# Minibinder edits against Aureimonas MlaB

The target was MlaB, a component of the Mla ABC-type transporter from Aureimonas; the sequence used may represent a single domain. The binder was an 80-residue miniprotein. All structures and binding outcomes here were predicted, with no affinity measurements behind them.

Target sequence: MTSPAAHLVLDGSYDLSGLVVLREDLMRAAGETVDGVLHLDMGGVGAADVGFVQLLLSLDVSLAASGRRLTATASEAVRALFERCGAPLPAVS

Starting binder: SKLEEYKKKLEIAKEIGIPPELVAYELLEKGDDEEDKKELLKYLAEEYPELIKEVKEIAKSEEARKEYLKRFAKKWKFVD

The site on the target was mostly helical. It combined hydrophobic residues such as L16, L19, V50, L55 and L57 with polar Q54, S58 and S62, acidic D49 and E83, and basic R23 and R84.

Each variant was compared with the baseline, the best design up to that point. The first baseline was the starting binder, which could not be placed on the target with confidence.

## F to V at position 72

Changing F to V at position 72, in binder helix 5, left predicted affinity about the same. Neither design had a reliable binding mode, so the smaller side chain could not be judged by its contacts.

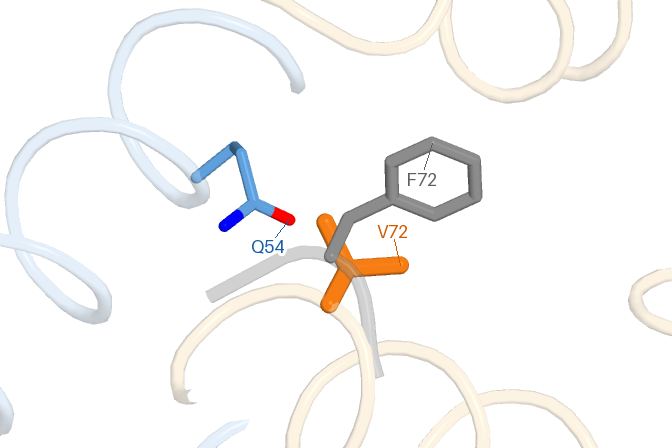
F to V at position 72 near target Q54, with the old side chain in gray, the new one in orange and the target in blue. Each close-up shows one of several predicted models, with close polar atoms joined by dashes; the text counts only contacts that most of the models share.

## I to L at position 12

The calculation was indifferent to I to L at position 12, in helix 1. The leucine rested against target L16 and S17, where the baseline had offered no dependable pose, but this brought no advantage and the edit was dropped.

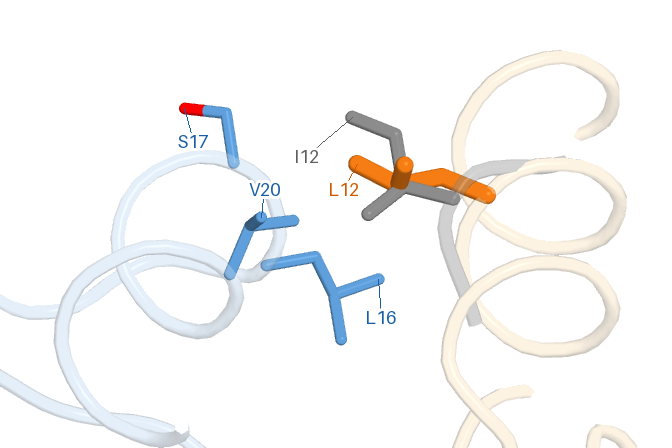
I to L at position 12, with target L16, S17 and V20.

## W to D at position 76

W to D at position 76, in a binder loop, tied with the baseline. The binder's placement stayed uncertain, so the variant revealed little about an acid at this position.

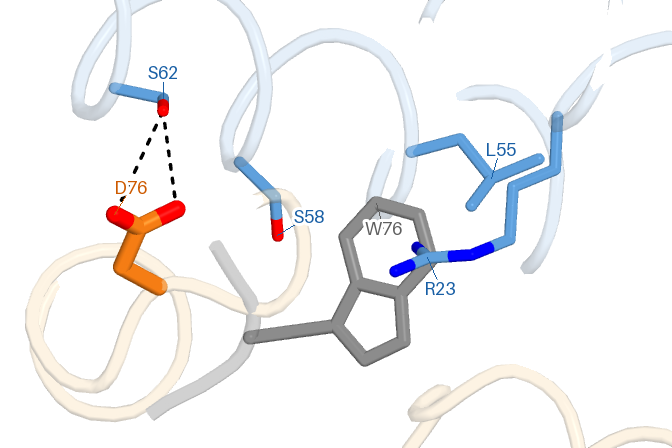
W to D at position 76, with target R23, L55, S58 and S62.

## F to L at position 78

With F to L at loop position 78, predicted affinity held level. The leucine lay against target R23, L26, M27, S58 and L59, and made a backbone hydrogen bond with S62. That largely hydrophobic patch looked suitable for it, but the starting binder remained the baseline.

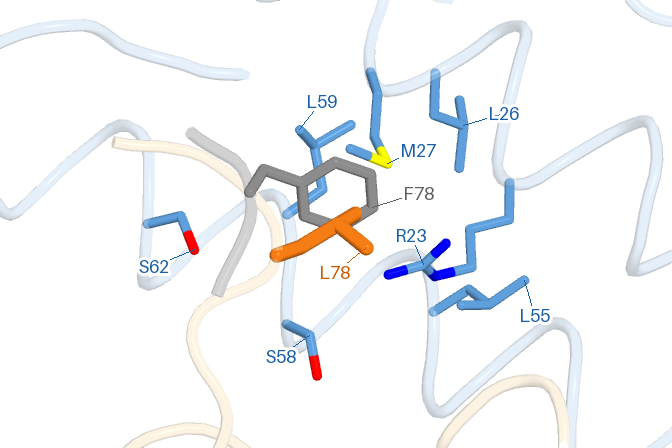
F to L at position 78, with target R23, L26, M27, S58, L59 and S62.

## Y to W at position 25

Y to W at position 25, in helix 2, was favored by the calculation and became the baseline. The binder now had a defined pose, although the tryptophan only grazed target V50 and R84. The larger ring may have helped settle the binder's arrangement, since such light contact hardly explained the gain.

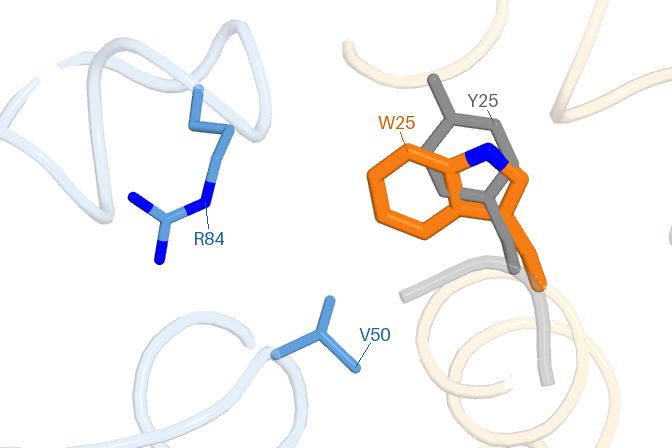
Y to W at position 25, with target V50 and R84.

## W to F at position 76

W to F at position 76 made no real difference to predicted affinity and was not kept. Both rings packed against target R23, L55 and S58, while binder F78 lost its packing on S62. These contacts apparently did not require tryptophan.

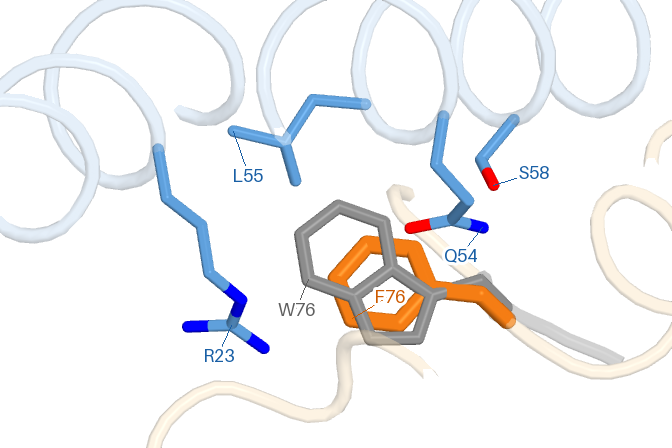
W to F at position 76, with target R23, Q54, L55 and S58.

## E to N at position 26

Predicted affinity fell with E to N at position 26, in helix 2. The glutamate had packed against target D49 and V50 and hydrogen-bonded to the V50 backbone, despite the like charge on D49. Asparagine kept the V50 packing but bonded to R84 instead, and binder L22 lost contact with Q54. The backbone bond and longer reach were probably worth more than relief from repulsion, and E26 stayed.

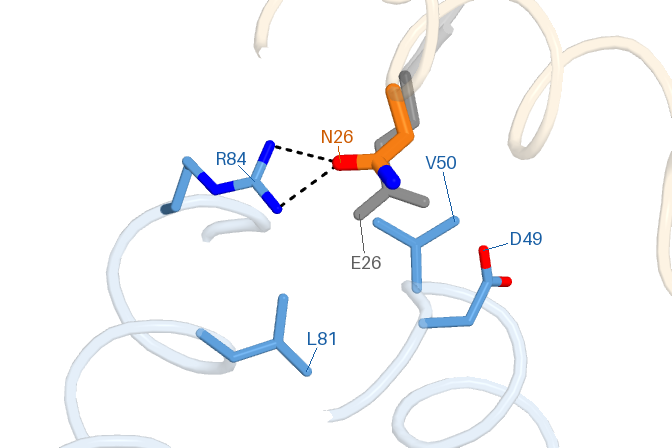
E to N at position 26, with target D49, V50, L81 and R84.

## V to W at position 23

V to W at position 23, in helix 2, was neither favored nor disfavored, and the baseline stood. Valine had touched target L16, whereas tryptophan reached L19, D49, V50 and G51 and hydrogen-bonded to D49.

Elsewhere, binder K9 gained a salt bridge with D49, binder E15 met V20, and binder I16 made a backbone hydrogen bond with R23. Binder I12, L69 and W76 lost target S17, Q54 and R23, respectively, so gains and losses may have cancelled.

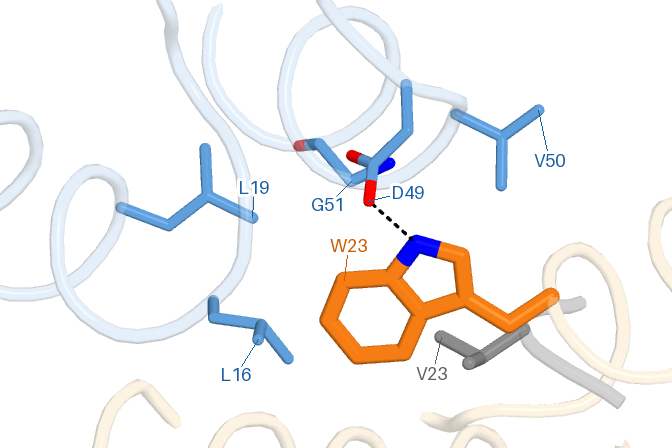
V to W at position 23, with target L16, L19, D49, V50 and G51.

## V to H at position 79

V to H at loop position 79 came out even and was set aside. Valine had brushed target S62 and R68, and histidine only brushed M27, suggesting a peripheral position.

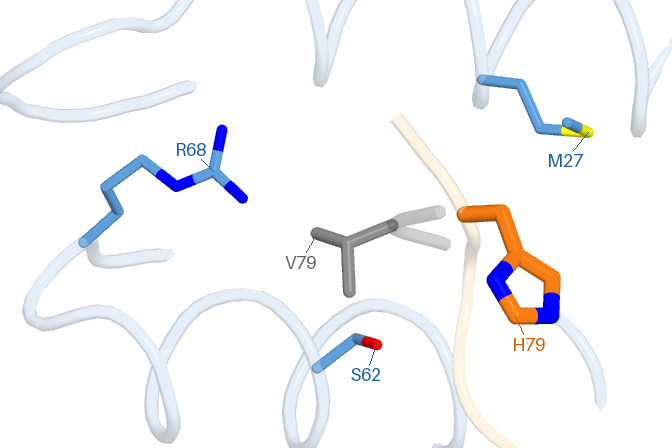
V to H at position 79, with target M27, S62 and R68.

## I to G at position 16

Predicted affinity was essentially unchanged by I to G at position 16, in helix 1. Removing the side chain ended its packing on target L19 and V20, and binder L69 lost packing on Q54. Binder I18 picked up L19, perhaps compensating. The baseline kept its isoleucine.

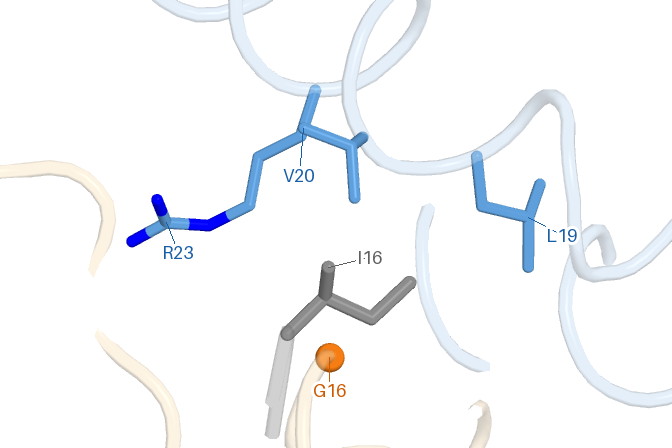
I to G at position 16, with target L19, V20 and R23.

## L to Y at position 22

L to Y at position 22, in helix 2, was inferior by the score and was discarded. Tyrosine retained leucine's packing on target V50 and Q54 and added a hydrogen bond to the C85 backbone, while binder K66 gained contact with G86. These additions did not explain the decline, though the bulkier ring may have fitted less comfortably.

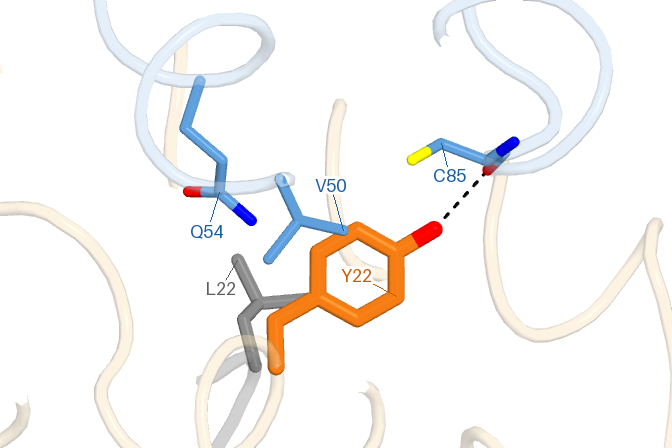
L to Y at position 22, with target V50, Q54 and C85.

## E to K at position 62

Predicted affinity rose with E to K at position 62, in helix 5. The glutamate had made only glancing contact with target E83 and G86. Lysine formed a salt bridge with E83 and packed on G86, so pairing opposite charges was the likely benefit, even though binder F78 lost packing on target S62. K62 joined W25 in the baseline.

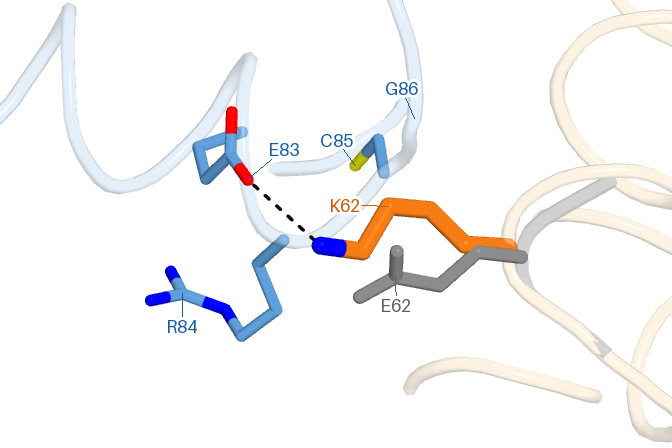
E to K at position 62, with target E83, R84, C85 and G86.

## W to I at position 76

W to I at position 76 was superior by the score and was carried forward. Isoleucine kept the packing on target L55 and S58 but gave up R23. Binder L69 gained V53 and A73 gained a backbone hydrogen bond with S58, while F78 lost L55. A compact aliphatic side chain may have let helix 5 seat better than either aromatic ring had.

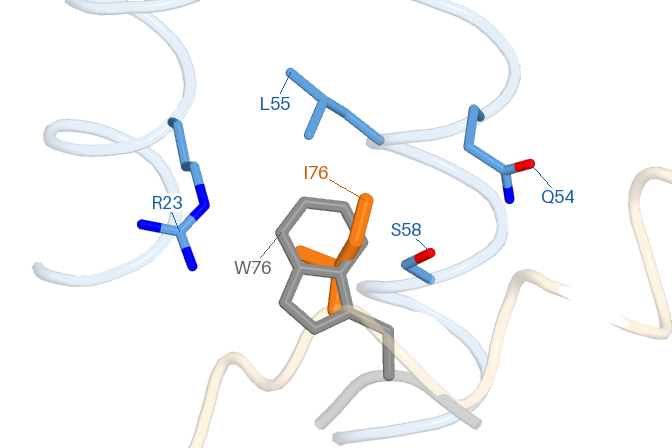
W to I at position 76, with target R23, Q54, L55 and S58.

## E to P at position 34

E to P at position 34, in helix 3, had no appreciable effect on predicted affinity and was not adopted. Neither residue made lasting contact with the target.

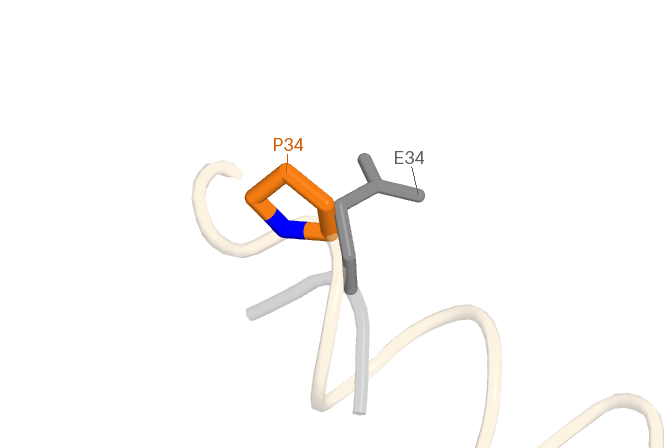
E to P at position 34, with no target residue close enough to draw.

## R to D at position 65

R to D at position 65, in helix 5, was strongly disfavored by the calculation. Arginine had hydrogen-bonded to the backbone of target R84 and packed on C85, whereas aspartate scarcely reached C85. Binder K62 also lost its salt bridge with E83 and its packing on E83 and G86. A short acid cannot replace arginine as a donor to a backbone carbonyl, and this loss probably loosened the whole patch. R65 was retained.

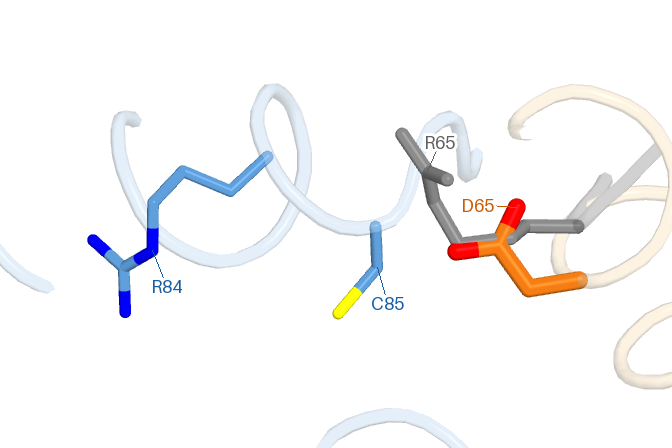
R to D at position 65, with target R84 and C85.

## A to S at position 73

A to S at position 73, in helix 5, was on a par with the baseline and was not kept. Serine preserved alanine's packing on target L57 and backbone hydrogen bond with S58, and added a hydrogen bond to Q54. Binder K62 lost packing on E83. The small hydroxyl seemed to fit without bringing a net benefit.

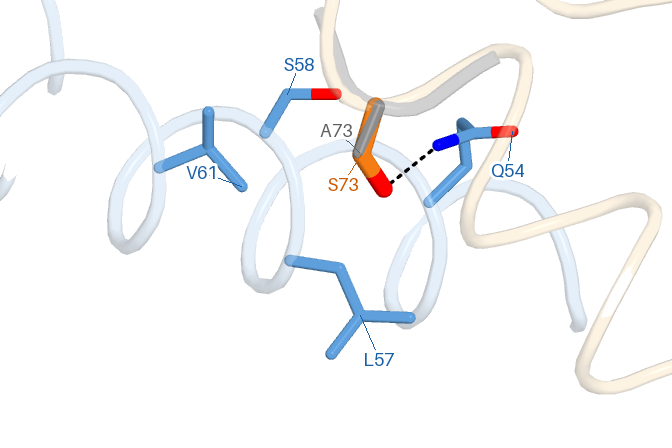
A to S at position 73, with target Q54, L57, S58 and V61.

## A to K at position 73

With A to K at position 73, predicted affinity fell sharply, and alanine stayed. Lysine kept the contacts with target L57 and S58 and reached V61. However, binder L69 lost its backbone hydrogen bond with Q54, I76 lost S58, and V79 moved from S62 to A30 and R68. Given that serine was tolerated, the long, charged side chain probably disturbed a close fit against a hydrophobic surface.

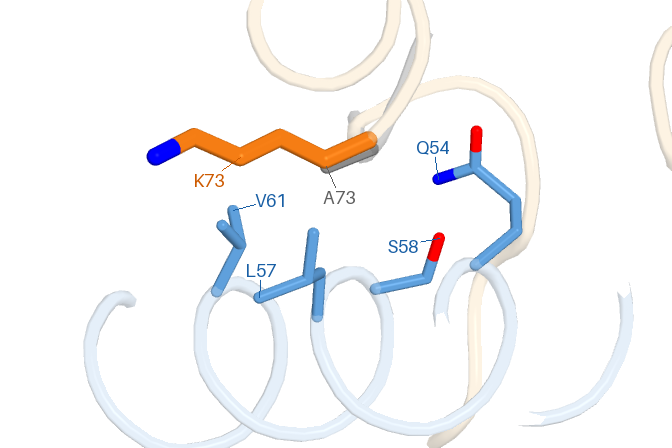
A to K at position 73, with target Q54, L57, S58 and V61.

## F to L at position 72

The calculation disfavored F to L at position 72, so the baseline was unchanged. Both residues merely skimmed target Q54 and S58. Binder I18 gained L55 and L22 gained Q54, but L69 lost its V53 packing and its backbone hydrogen bond with Q54. The cost may therefore have arisen indirectly, through L69.

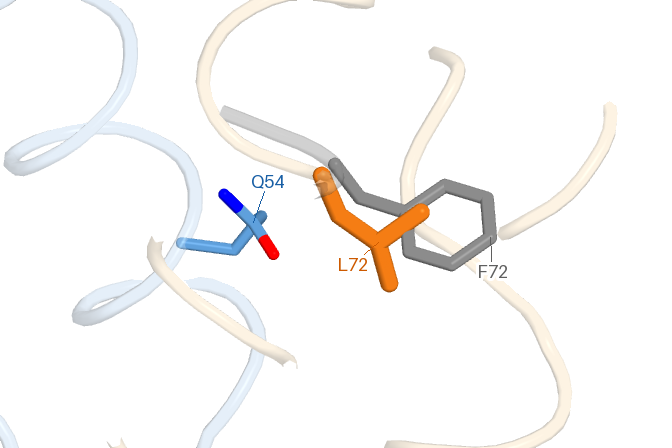
F to L at position 72, with target Q54.

## F to E at position 72

F to E at position 72 raised predicted affinity and entered the baseline. Like phenylalanine, glutamate only just touched target Q54 and S58, so contacts did not account for the gain. A polar side chain may have suited this lightly contacting position better than phenylalanine or leucine. The earlier valine variant, lacking a reliable pose, could not test that idea.

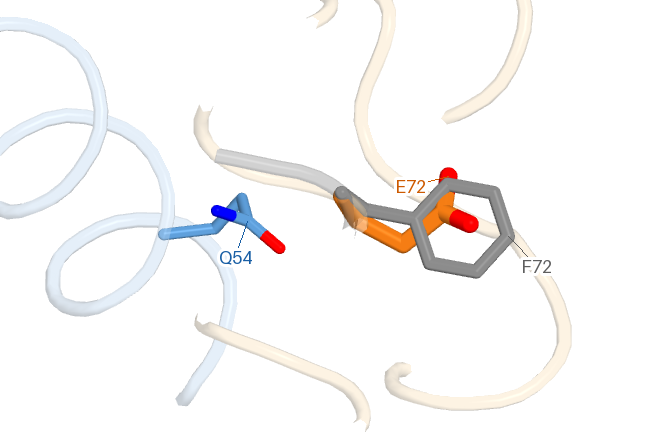
F to E at position 72, with target Q54.

## The resulting design

The best design combined Y to W at position 25, E to K at position 62, F to E at position 72 and W to I at position 76. It was far superior to the starting binder by the score, and its interface was predicted with confidence.

Final binder: SKLEEYKKKLEIAKEIGIPPELVAWELLEKGDDEEDKKELLKYLAEEYPELIKEVKEIAKSKEARKEYLKREAKKIKFVD

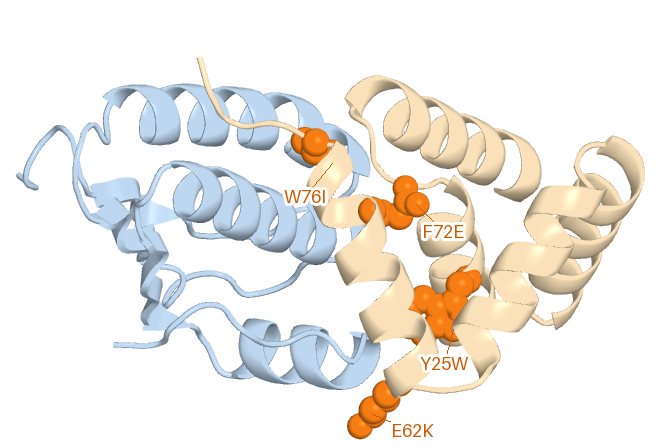
The whole final complex, with the target in pale blue, the binder in pale orange and the side chains that differ from the start as orange spheres.

## What the predictions favored

Binder helix 5 and the following loop carried much of the modelled interface. The predictions favored a positive residue at 62 to pair with target E83, and arginine at 65 to reach the R84 backbone. Position 73 needed to be small against L57 and S58, while 76 did best with a compact hydrophobe against L55 and S58. Glutamate was preferred at 72, for uncertain reasons.

Binder L69, never edited, packed across target V53, Q54, L57 and C85. F78 covered R23, L26, M27, S58, L59 and S62, although its only replacement was tried before the baseline had a pose.

In helix 2, the predictions favored tryptophan at 25, which ended up against target C85, leucine at 22 against V50, and glutamate at 26 bonded to the V50 backbone. Helix 1 covered target L16 to R23 and tolerated the edits tried, as did positions 23, 34 and 79.

The choices to avoid, by these predictions, were above all aspartate at 65 and lysine at 73, followed by tyrosine at 22, asparagine at 26 and leucine at 72. Added contacts or the removal of a like-charge pair did not by themselves ensure higher predicted affinity.